Engineer: The starting design is this antibody Fv: VH: QVQLVQSGAEVKKPGSSVKVSCKASGYTFTDADIHWVRQAPGQGLEWMGEIQPGGGATDYNQRFKGRVTITADESTSTAYMELSSLRSEDTAVYYCARSIYDLGGAFDIWGQGTLVTVSS VL: DIVMTQTPLSLSVTPGQPASISCRSSQSLQLGNFFTGLHWYLQKPGQSPQLLIYEVSNRFSGVPDRFSGSGSGTDFTLKISRVEAEDVGVYYCMQGLIHPFTFGQGTKLEIK

Its target is a HeH/LEM domain-containing protein from Alcaligenaceae: MKILYTTKHQDIPAGLSVRNPQYFEKPEQGVKAVYVDGDYPNIVQAYQGLGVDVEVVTIGDAEQAPVDPTDMGLPALRKHLKALGIEFDPKATKDELLALLPPKE

Predicted starting complex, target first:
């Protein structure tokens, strides 16, 4: 199990179990990795003391890139499509990948 | 195992062209992108462009004003970078590099570099 | 073009001491919460660059755990917890979000 400690409700990565760090009392069992969104040294120290990998992250509060998809490099464009759940041919041209994106609102 | 092996050093005159090869081995050539990066003597790194060898998708750094052409030959697992209308400031080591999806487009394997010297 | 600014440009470190390199981008490199196009490379003397850290904080295979990356948005940091002699070289950050991809100026690390 991988845990994300965050108070945020949006921009949560898939595949993580979410916990509110403000209610933290003690480490959970069976945890392979911990992500901490914000400054919670008590959580970091508790899991590091058990030998669990801990990473401090920032969920959704960083300034988002004002990126037109036509300016994306191929790696970013593929990651964007994957995050939208859109299947794509890894051999597709950039124009073909761009055509898969939903219309801009 | 996974390697990118580049063609040898070249000495060129201003106004000519150079074509550097980058032969891939140890992986499926069409599963990864190839990038070209140059480094002038004592200077930093400058991205020139990329190709997806399977589909032929390319994109270029417009600083080169269309002087760069990147191609790939699937049958030989080789990418090429051609730089035309050479100038003395094009003297640099030219690298090819691979990027894969799982590493967020980071360049995990680099060729050994090809020194191109442009002198009159 | 996204300008990548590294500080310091030169760093002289006693073996066993920590080192820290800052990389700042002129625009956010963050695309949602799923991609941050910031990578770190080391070019040892006379060698091609080699990947150290991809997407801010992920160590590439074979990279010692004394190397760590952090940051978000426009501000990123590479740390070496205990510098060793083999760490000598020039460190580059790169943005891989939008074309053209751009590198920082490099930070030369030396042992004193």
């Amino acid at each position: 199990m991988k845990i994300l400690y965050t108070t945020k409700h949006q921009d949560i990565p898939a595949g993580l179990s979410v916990r509110n760090p403000q209610y933290f009392e003690k480490p959970e069992q069976g945890v392979k990795a911990v992500y901490v969104d914000g400054d919670y040294p008590n959580i970091v120290q508790a899991y590091q003391g058990l030998g669990v990998d801990v990473e401090v992250v920032t969920i959704g509060d960083a300034e988002q890139a004002p990126v037109d998809p036509t300016d994306m490099g191929l790696p970013a464009l593929r990651k964007h499509l994957k995050a939208l759940g859109i299947e794509f041919d890894p051999k597709a041209t950039k124009d073909e990948l761009l055509a898969l994106l939903p219309p801009k609102e | 195992q996974v390697q990118l092996v580049q063609s040898g050093a070249e000495v060129k005159k201003p106004g000519s062209s150079v074509k550097v090869s980058c032969k891939a081995s140890g992986y499926t050539f069409t599963d990864a992108d190839i990038h070209w990066v140059r480094q002038a003597p004592g200077q930093g790194l400058e991205w020139m462009g990329e190709i997806q060898p399977g589909g032929g998708a390319t994109d270029y750094n417009q600083r080169f004003k269309g002087r760069v052409t990147i191609t790939a030959d699937e049958s030989t697992s080789t990418a090429y970078m051609e730089l035309s209308s050479l100038r003395s400031e094009d003297t640099a080591v030219y690298y090819c590099a691979r990027s894969i999806y799982d590493l967020g487009g980071a360049f995990d394997i680099w060729g050994q570099g090809t020194l191109v010297t442009v002198s009159s | 073009d996204i300008v990548m600014t590294q500080t310091p440009l030169s760093l002289s470190v006693t073996p066993g001491q920590p080192a820290s390199i800052s990389c700042r981008s002129s625009q956010s490199l963050q695309l949602g919460n799923f991609f941050t196009g910031l990578h770190w490379y080391l070019q040892k003397p006379g060698q091609s660059p080699q990947l150290l850290i991809y997407e801010v904080s992920n160590r590439f295979s074979g990279v010692p755990d004394r190397f760590s990356g952090s940051g978000s948005g426009t501000d990123f940091t590479l740390k070496i917890s205990r510098v060793e002699a083999e760490d000598v070289g020039v460190y580059y950050c790169m943005q891989g979000l939008i074309h053209p991809f751009t590198f920082g100026q490099g930070t030369k690390l030396e042992i004193k």

How does the Fv sit on it?

Analyst: It has no reliably predicted placement. All structures and outcomes here are computed from modelled complexes, not measured. Numbering runs sequentially along each chain, and residues without a VH or VL label belong to the target.

Engineer: The first round is VH G104E, in CDR-H3. How does it fare?

Analyst: It is expected to enhance affinity greatly and becomes the incumbent, the design to build on. Glycine has no side chain to offer, whereas glutamate forms a salt bridge with K79 on a target helix. That charge pair probably helps fix the Fv in place.

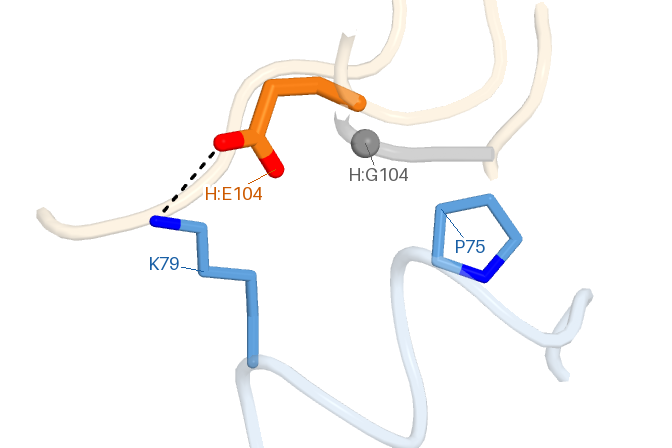
VH G104E is shown with the old side chain in gray, the new one in orange, and target P75 and K79 in blue. Only one of the repeated predictions is pictured each time, with dashes for its possible hydrogen bonds; only those that persist from model to model count as bonds in the text.

Engineer: What about VH Q52N, in CDR-H2?

Analyst: It comes out far behind in the prediction. Glutamine rests against L74 and hydrogen-bonds to the A92 backbone, but with asparagine the whole placement becomes uncertain. The same amide on a shorter stem may not reach.

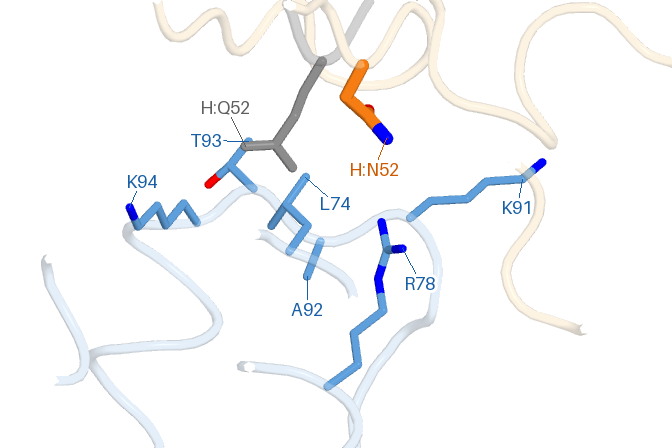
VH Q52N is shown with target L74, R78, K91 and A92.

Engineer: And threonine there, VH Q52T?

Analyst: That is also expected to reduce affinity sharply, so glutamine stays. Threonine only grazes L74, R78 and K91, and seems too short to supply the backbone hydrogen bond.

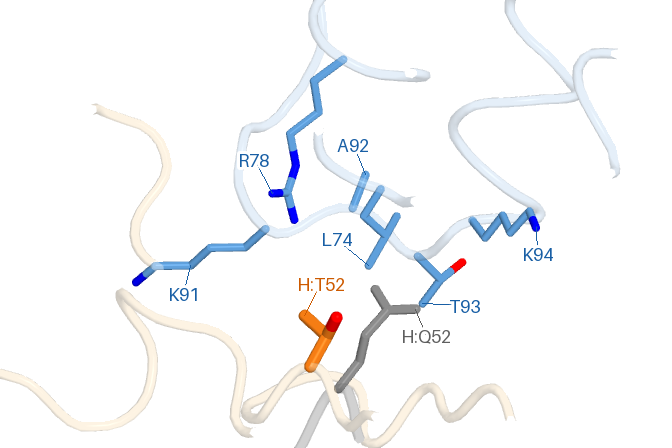
VH Q52T appears beside target L74, R78, K91 and A92.

Engineer: Next come VL L31F in CDR-L1 and VL I98F in CDR-L3, together.

Analyst: The pair falls far behind in the prediction and is dropped. In the incumbent, the leucine lies against M72 and A76, and the isoleucine against D71. The variant has no dependable placement. The rings may be too bulky, but neither can be singled out.

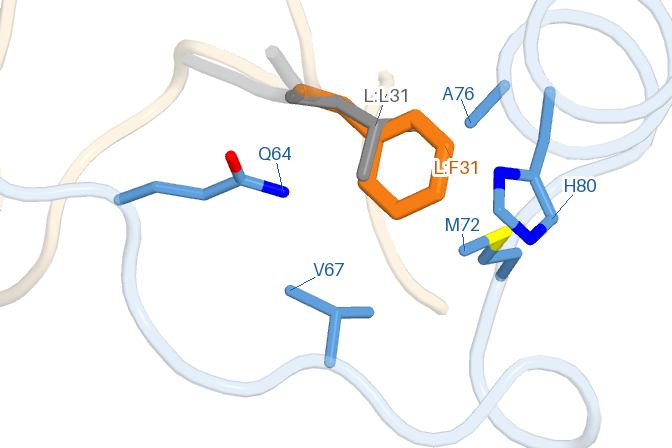
VL L31F is overlaid on the earlier design's pose, with target M72, A76 and H80.

Engineer: What does VL F34Y do in CDR-L1?

Analyst: It comes out about level in the prediction, so the incumbent stands. Either ring covers the helical residues K79, H80 and A83. Tyrosine adds a hydrogen bond to H80, perhaps only repaying the cost of taking its hydroxyl out of water.

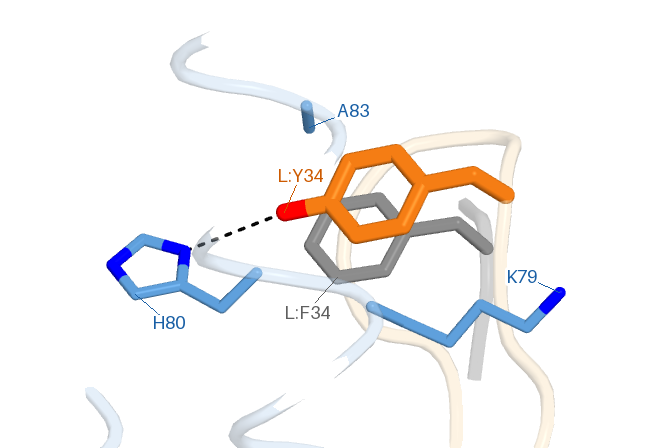
VL F34Y is shown with target K79, H80 and A83.

Engineer: Back in CDR-H2, how about VH G55S?

Analyst: This replacement is expected to enhance affinity and joins the incumbent. Glycine makes no consistent contact, and serine just brushes T93 in a target loop. So light a touch hardly explains the gain, though serine may make the CDR less floppy.

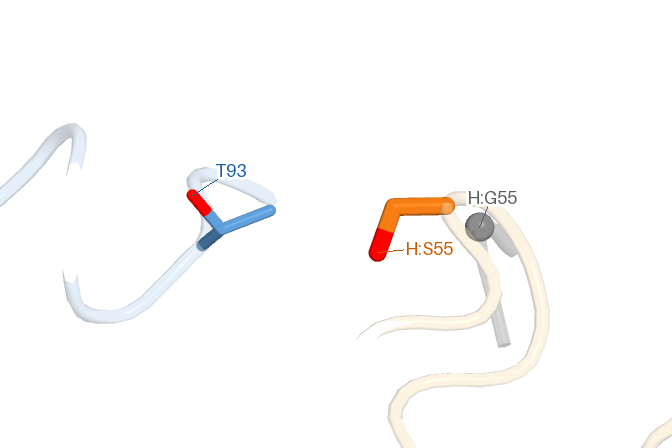
VH G55S appears beside target T93.

Engineer: This round combines VH G54S in CDR-H2 with VL G96V in CDR-L3.

Analyst: It comes out ahead in the prediction, and both are carried forward. Neither glycine has a regular partner on the target. Now the serine leans on K91 and the valine skims G73 and A76. Elsewhere, VL L31 gains contact with H80 and VL H99 hydrogen-bonds to K94, while VH T30 loses its hydrogen bond to K91. The fit may be closer overall, but the credit cannot be divided.

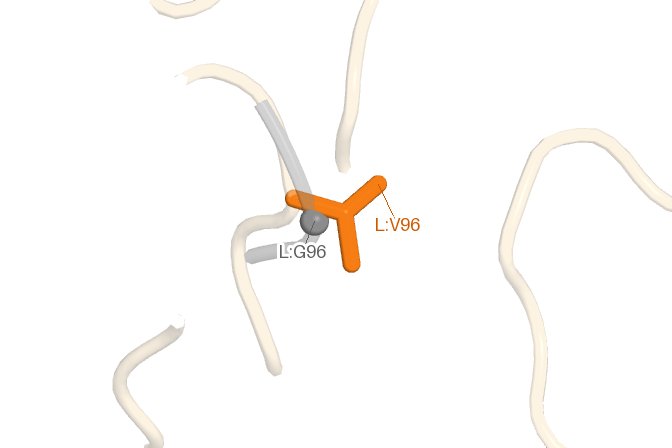
VL G96V is shown with no target residue near enough to draw.

Engineer: What of VL N33R with VL F34W, both in CDR-L1?

Analyst: Predicted affinity is about unchanged, and neither is kept. Asparagine's faint contact with G60 disappears with arginine. Tryptophan retains A83 but gives up K79 and H80. A new salt bridge from VH D59 to K94 may offset those losses.

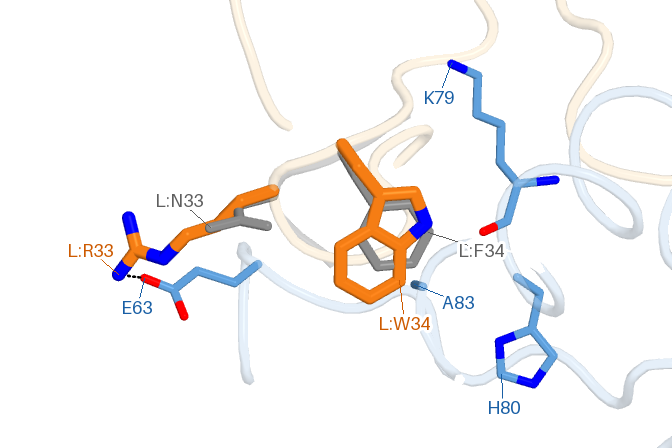
VL F34W and VL N33R appear with target E63, K79, H80 and A83, the old binder overlaid on the new pose.

Engineer: And VL L31V with VL H99E, spanning CDR-L1 and CDR-L3?

Analyst: Together they are expected to reduce affinity, so the incumbent holds. Valine keeps M72 but loses A76 and H80. Histidine contacts G73, hydrogen-bonds to K94 and pairs backbone to backbone with D71, whereas glutamate merely grazes G73. The Fv shifts, parting VL I98 from D71. Meanwhile VH E104 settles against K79, and VL S28 meets E63 and hydrogen-bonds to the A65 backbone, apparently too little compensation. Either replacement could be responsible.

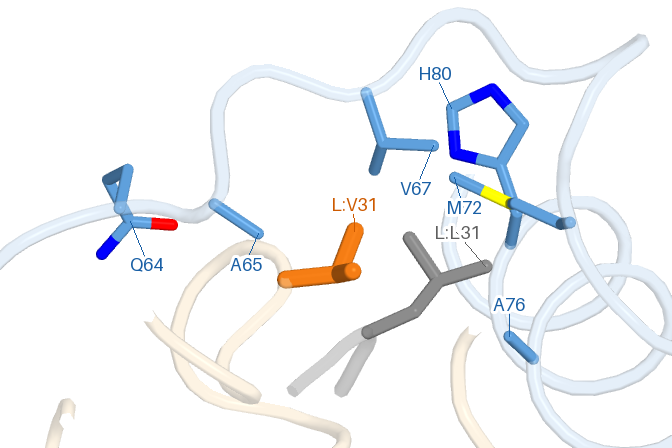
VL L31V is shown with target M72, A76 and H80.

Engineer: How does VH D33W, in CDR-H1, compare?

Analyst: It comes out behind in the prediction and is set aside. Aspartate forms a salt bridge with R78, while tryptophan spreads over L74, R78 and K91. As the Fv moves, VH Q52 leaves L74 and switches its hydrogen bond from the A92 backbone to that of K91, and VH S54 loses K91. The added bulk and a new bridge between VH D59 and K94 seem not to repay these losses.

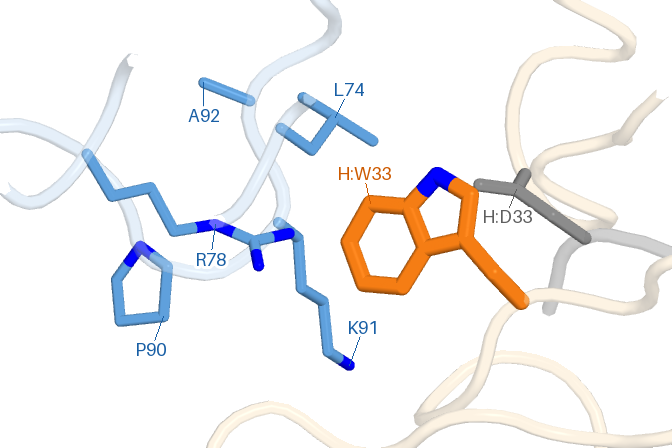
VH D33W appears among target L74, R78, K91 and A92.

Engineer: What happens with VH I100D, in CDR-H3?

Analyst: The prediction is essentially a tie, and isoleucine stays. Neither residue keeps in touch with the target, so the added charge presumably finds no partner.

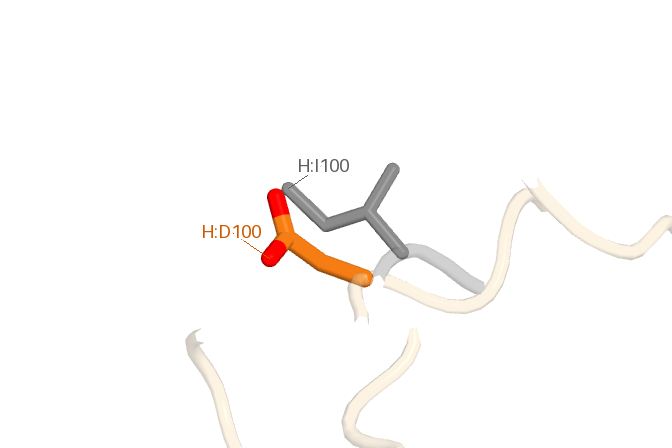
VH I100D is shown with no target residue within drawing range.

Engineer: And VL I98L, in CDR-L3?

Analyst: Expected affinity hardly moves, leaving the incumbent in place. Leucine keeps the contact with D71 and adds M72 as the Fv shifts. The two similarly sized aliphatic side chains appear to serve equally well.

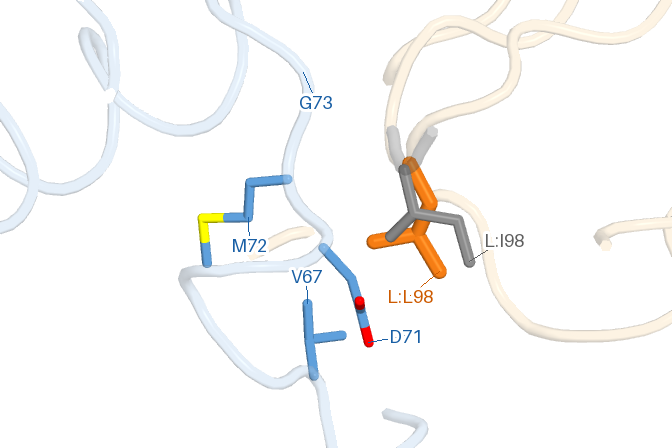
VL I98L is shown with target V67, D71, M72 and G73.

Engineer: Suppose VH S55F in CDR-H2 is paired with VL L31H in CDR-L1.

Analyst: That is expected to reduce affinity greatly, and both are discarded. Phenylalanine presses on T93, which serine only brushes. Histidine keeps M72 and H80 and hydrogen-bonds to the latter, but loses A76. A polar ring may suit that largely nonpolar patch poorly, or phenylalanine may crowd CDR-H2. This round cannot separate the two.

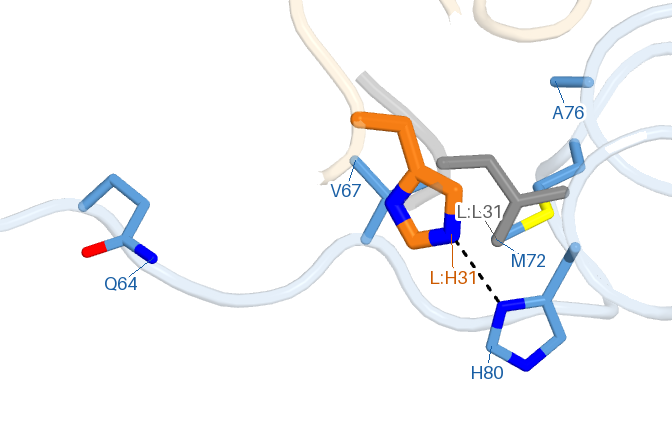
VL L31H appears beside target M72, A76 and H80.

Engineer: What about VL F34M, in CDR-L1?

Analyst: It finishes roughly even in the prediction, so phenylalanine remains. The Fv shifts, and methionine holds A83 without reaching K79 or H80. The contacts do not explain why that costs so little.

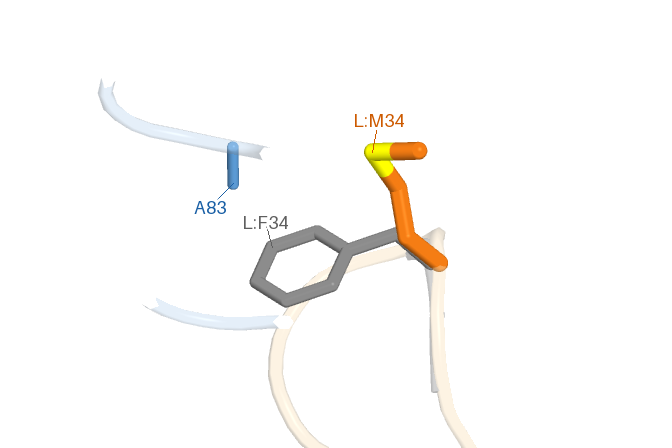
VL F34M is shown with target A83, the old binder overlaid on the new pose.

Engineer: How does VL L97F fare in CDR-L3?

Analyst: No real change in affinity is expected, and it is not adopted. Both residues make a main-chain hydrogen bond with the G73 backbone. The ring also reaches V67, M72 and A76 without evident benefit, suggesting that the backbone matters more here.

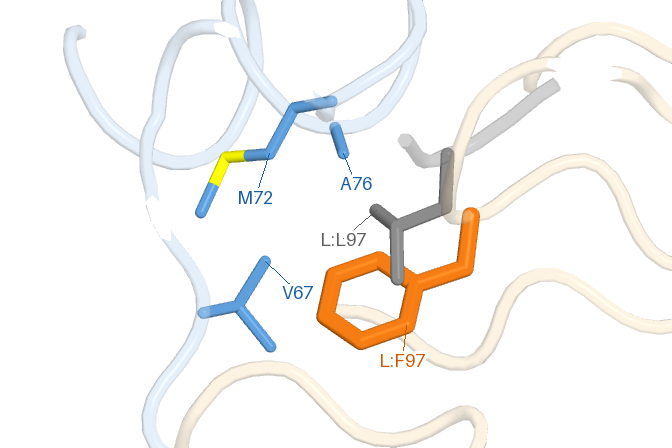
VL L97F appears with target V67, M72 and A76.

Engineer: And VH Q52H, in CDR-H2?

Analyst: It lands far behind the incumbent in the prediction. Histidine lies against K91 and hydrogen-bonds to its backbone, abandoning L74 and A92. VH S54 loses K91, while VL S28 gains a hydrogen bond to Q64. Taken with asparagine and threonine, this suggests that the site needs glutamine's particular reach and flexibility.

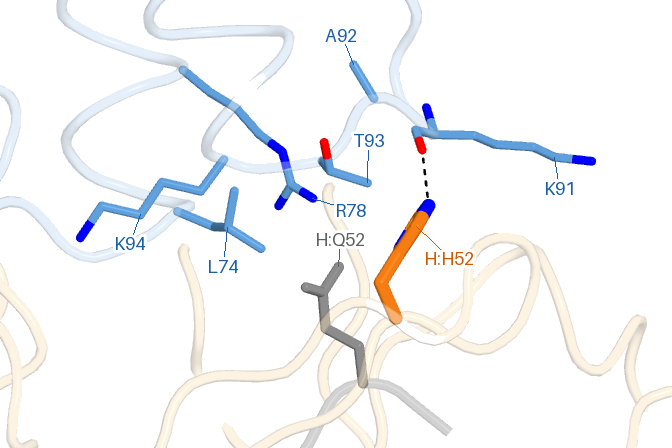
VH Q52H is shown with target L74, R78, K91 and A92.

Engineer: Which design ranks highest overall?

Analyst: The one carrying VH G54S, VH G55S, VH G104E and VL G96V. It comes out far ahead of the start in the prediction, with moderate confidence in its modelled interface. Its sequence is: VH: QVQLVQSGAEVKKPGSSVKVSCKASGYTFTDADIHWVRQAPGQGLEWMGEIQPSSGATDYNQRFKGRVTITADESTSTAYMELSSLRSEDTAVYYCARSIYDLEGAFDIWGQGTLVTVSS VL: DIVMTQTPLSLSVTPGQPASISCRSSQSLQLGNFFTGLHWYLQKPGQSPQLLIYEVSNRFSGVPDRFSGSGSGTDFTLKISRVEAEDVGVYYCMQVLIHPFTFGQGTKLEIK

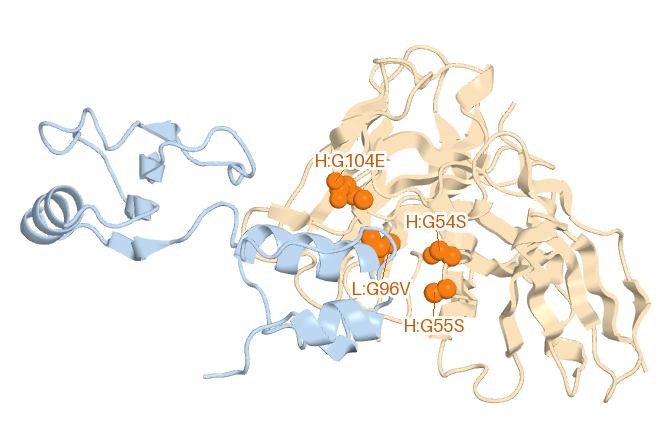
The whole final complex shows the target in pale blue and the binder in pale orange, with side chains that differ from the start as orange spheres.

Engineer: So what does this target want from a binder?

Analyst: The predictions favor acidic side chains facing its basic ones: VH E104 at K79, VH D33 at R78 and, though never varied, VH D31 at K91. They strongly favor VH Q52 spanning L74 and the A92 backbone. Serine is preferred to glycine at VH 55, while VH S54 and VL V96 are supported only as a pair.

Nonpolar and aromatic side chains cover the helical face, with VL L31 on M72, A76 and H80, VL F35 on P75, A76 and K79, and VH Y101 on R78 and the loop residue F88. VL L97 and VL H99 hold the target's backbone at G73 and D71. VL 34, 97 and 98 accept some other hydrophobic residues without gain.

The predictions argue against shortening VH Q52 or giving it a ring, and against trading the charge of VH D33 for bulk. Replacing VL L31 also looks risky, although that evidence comes entirely from paired replacements. Above all, they favor preserving well-placed salt bridges and backbone hydrogen bonds over simply adding contact.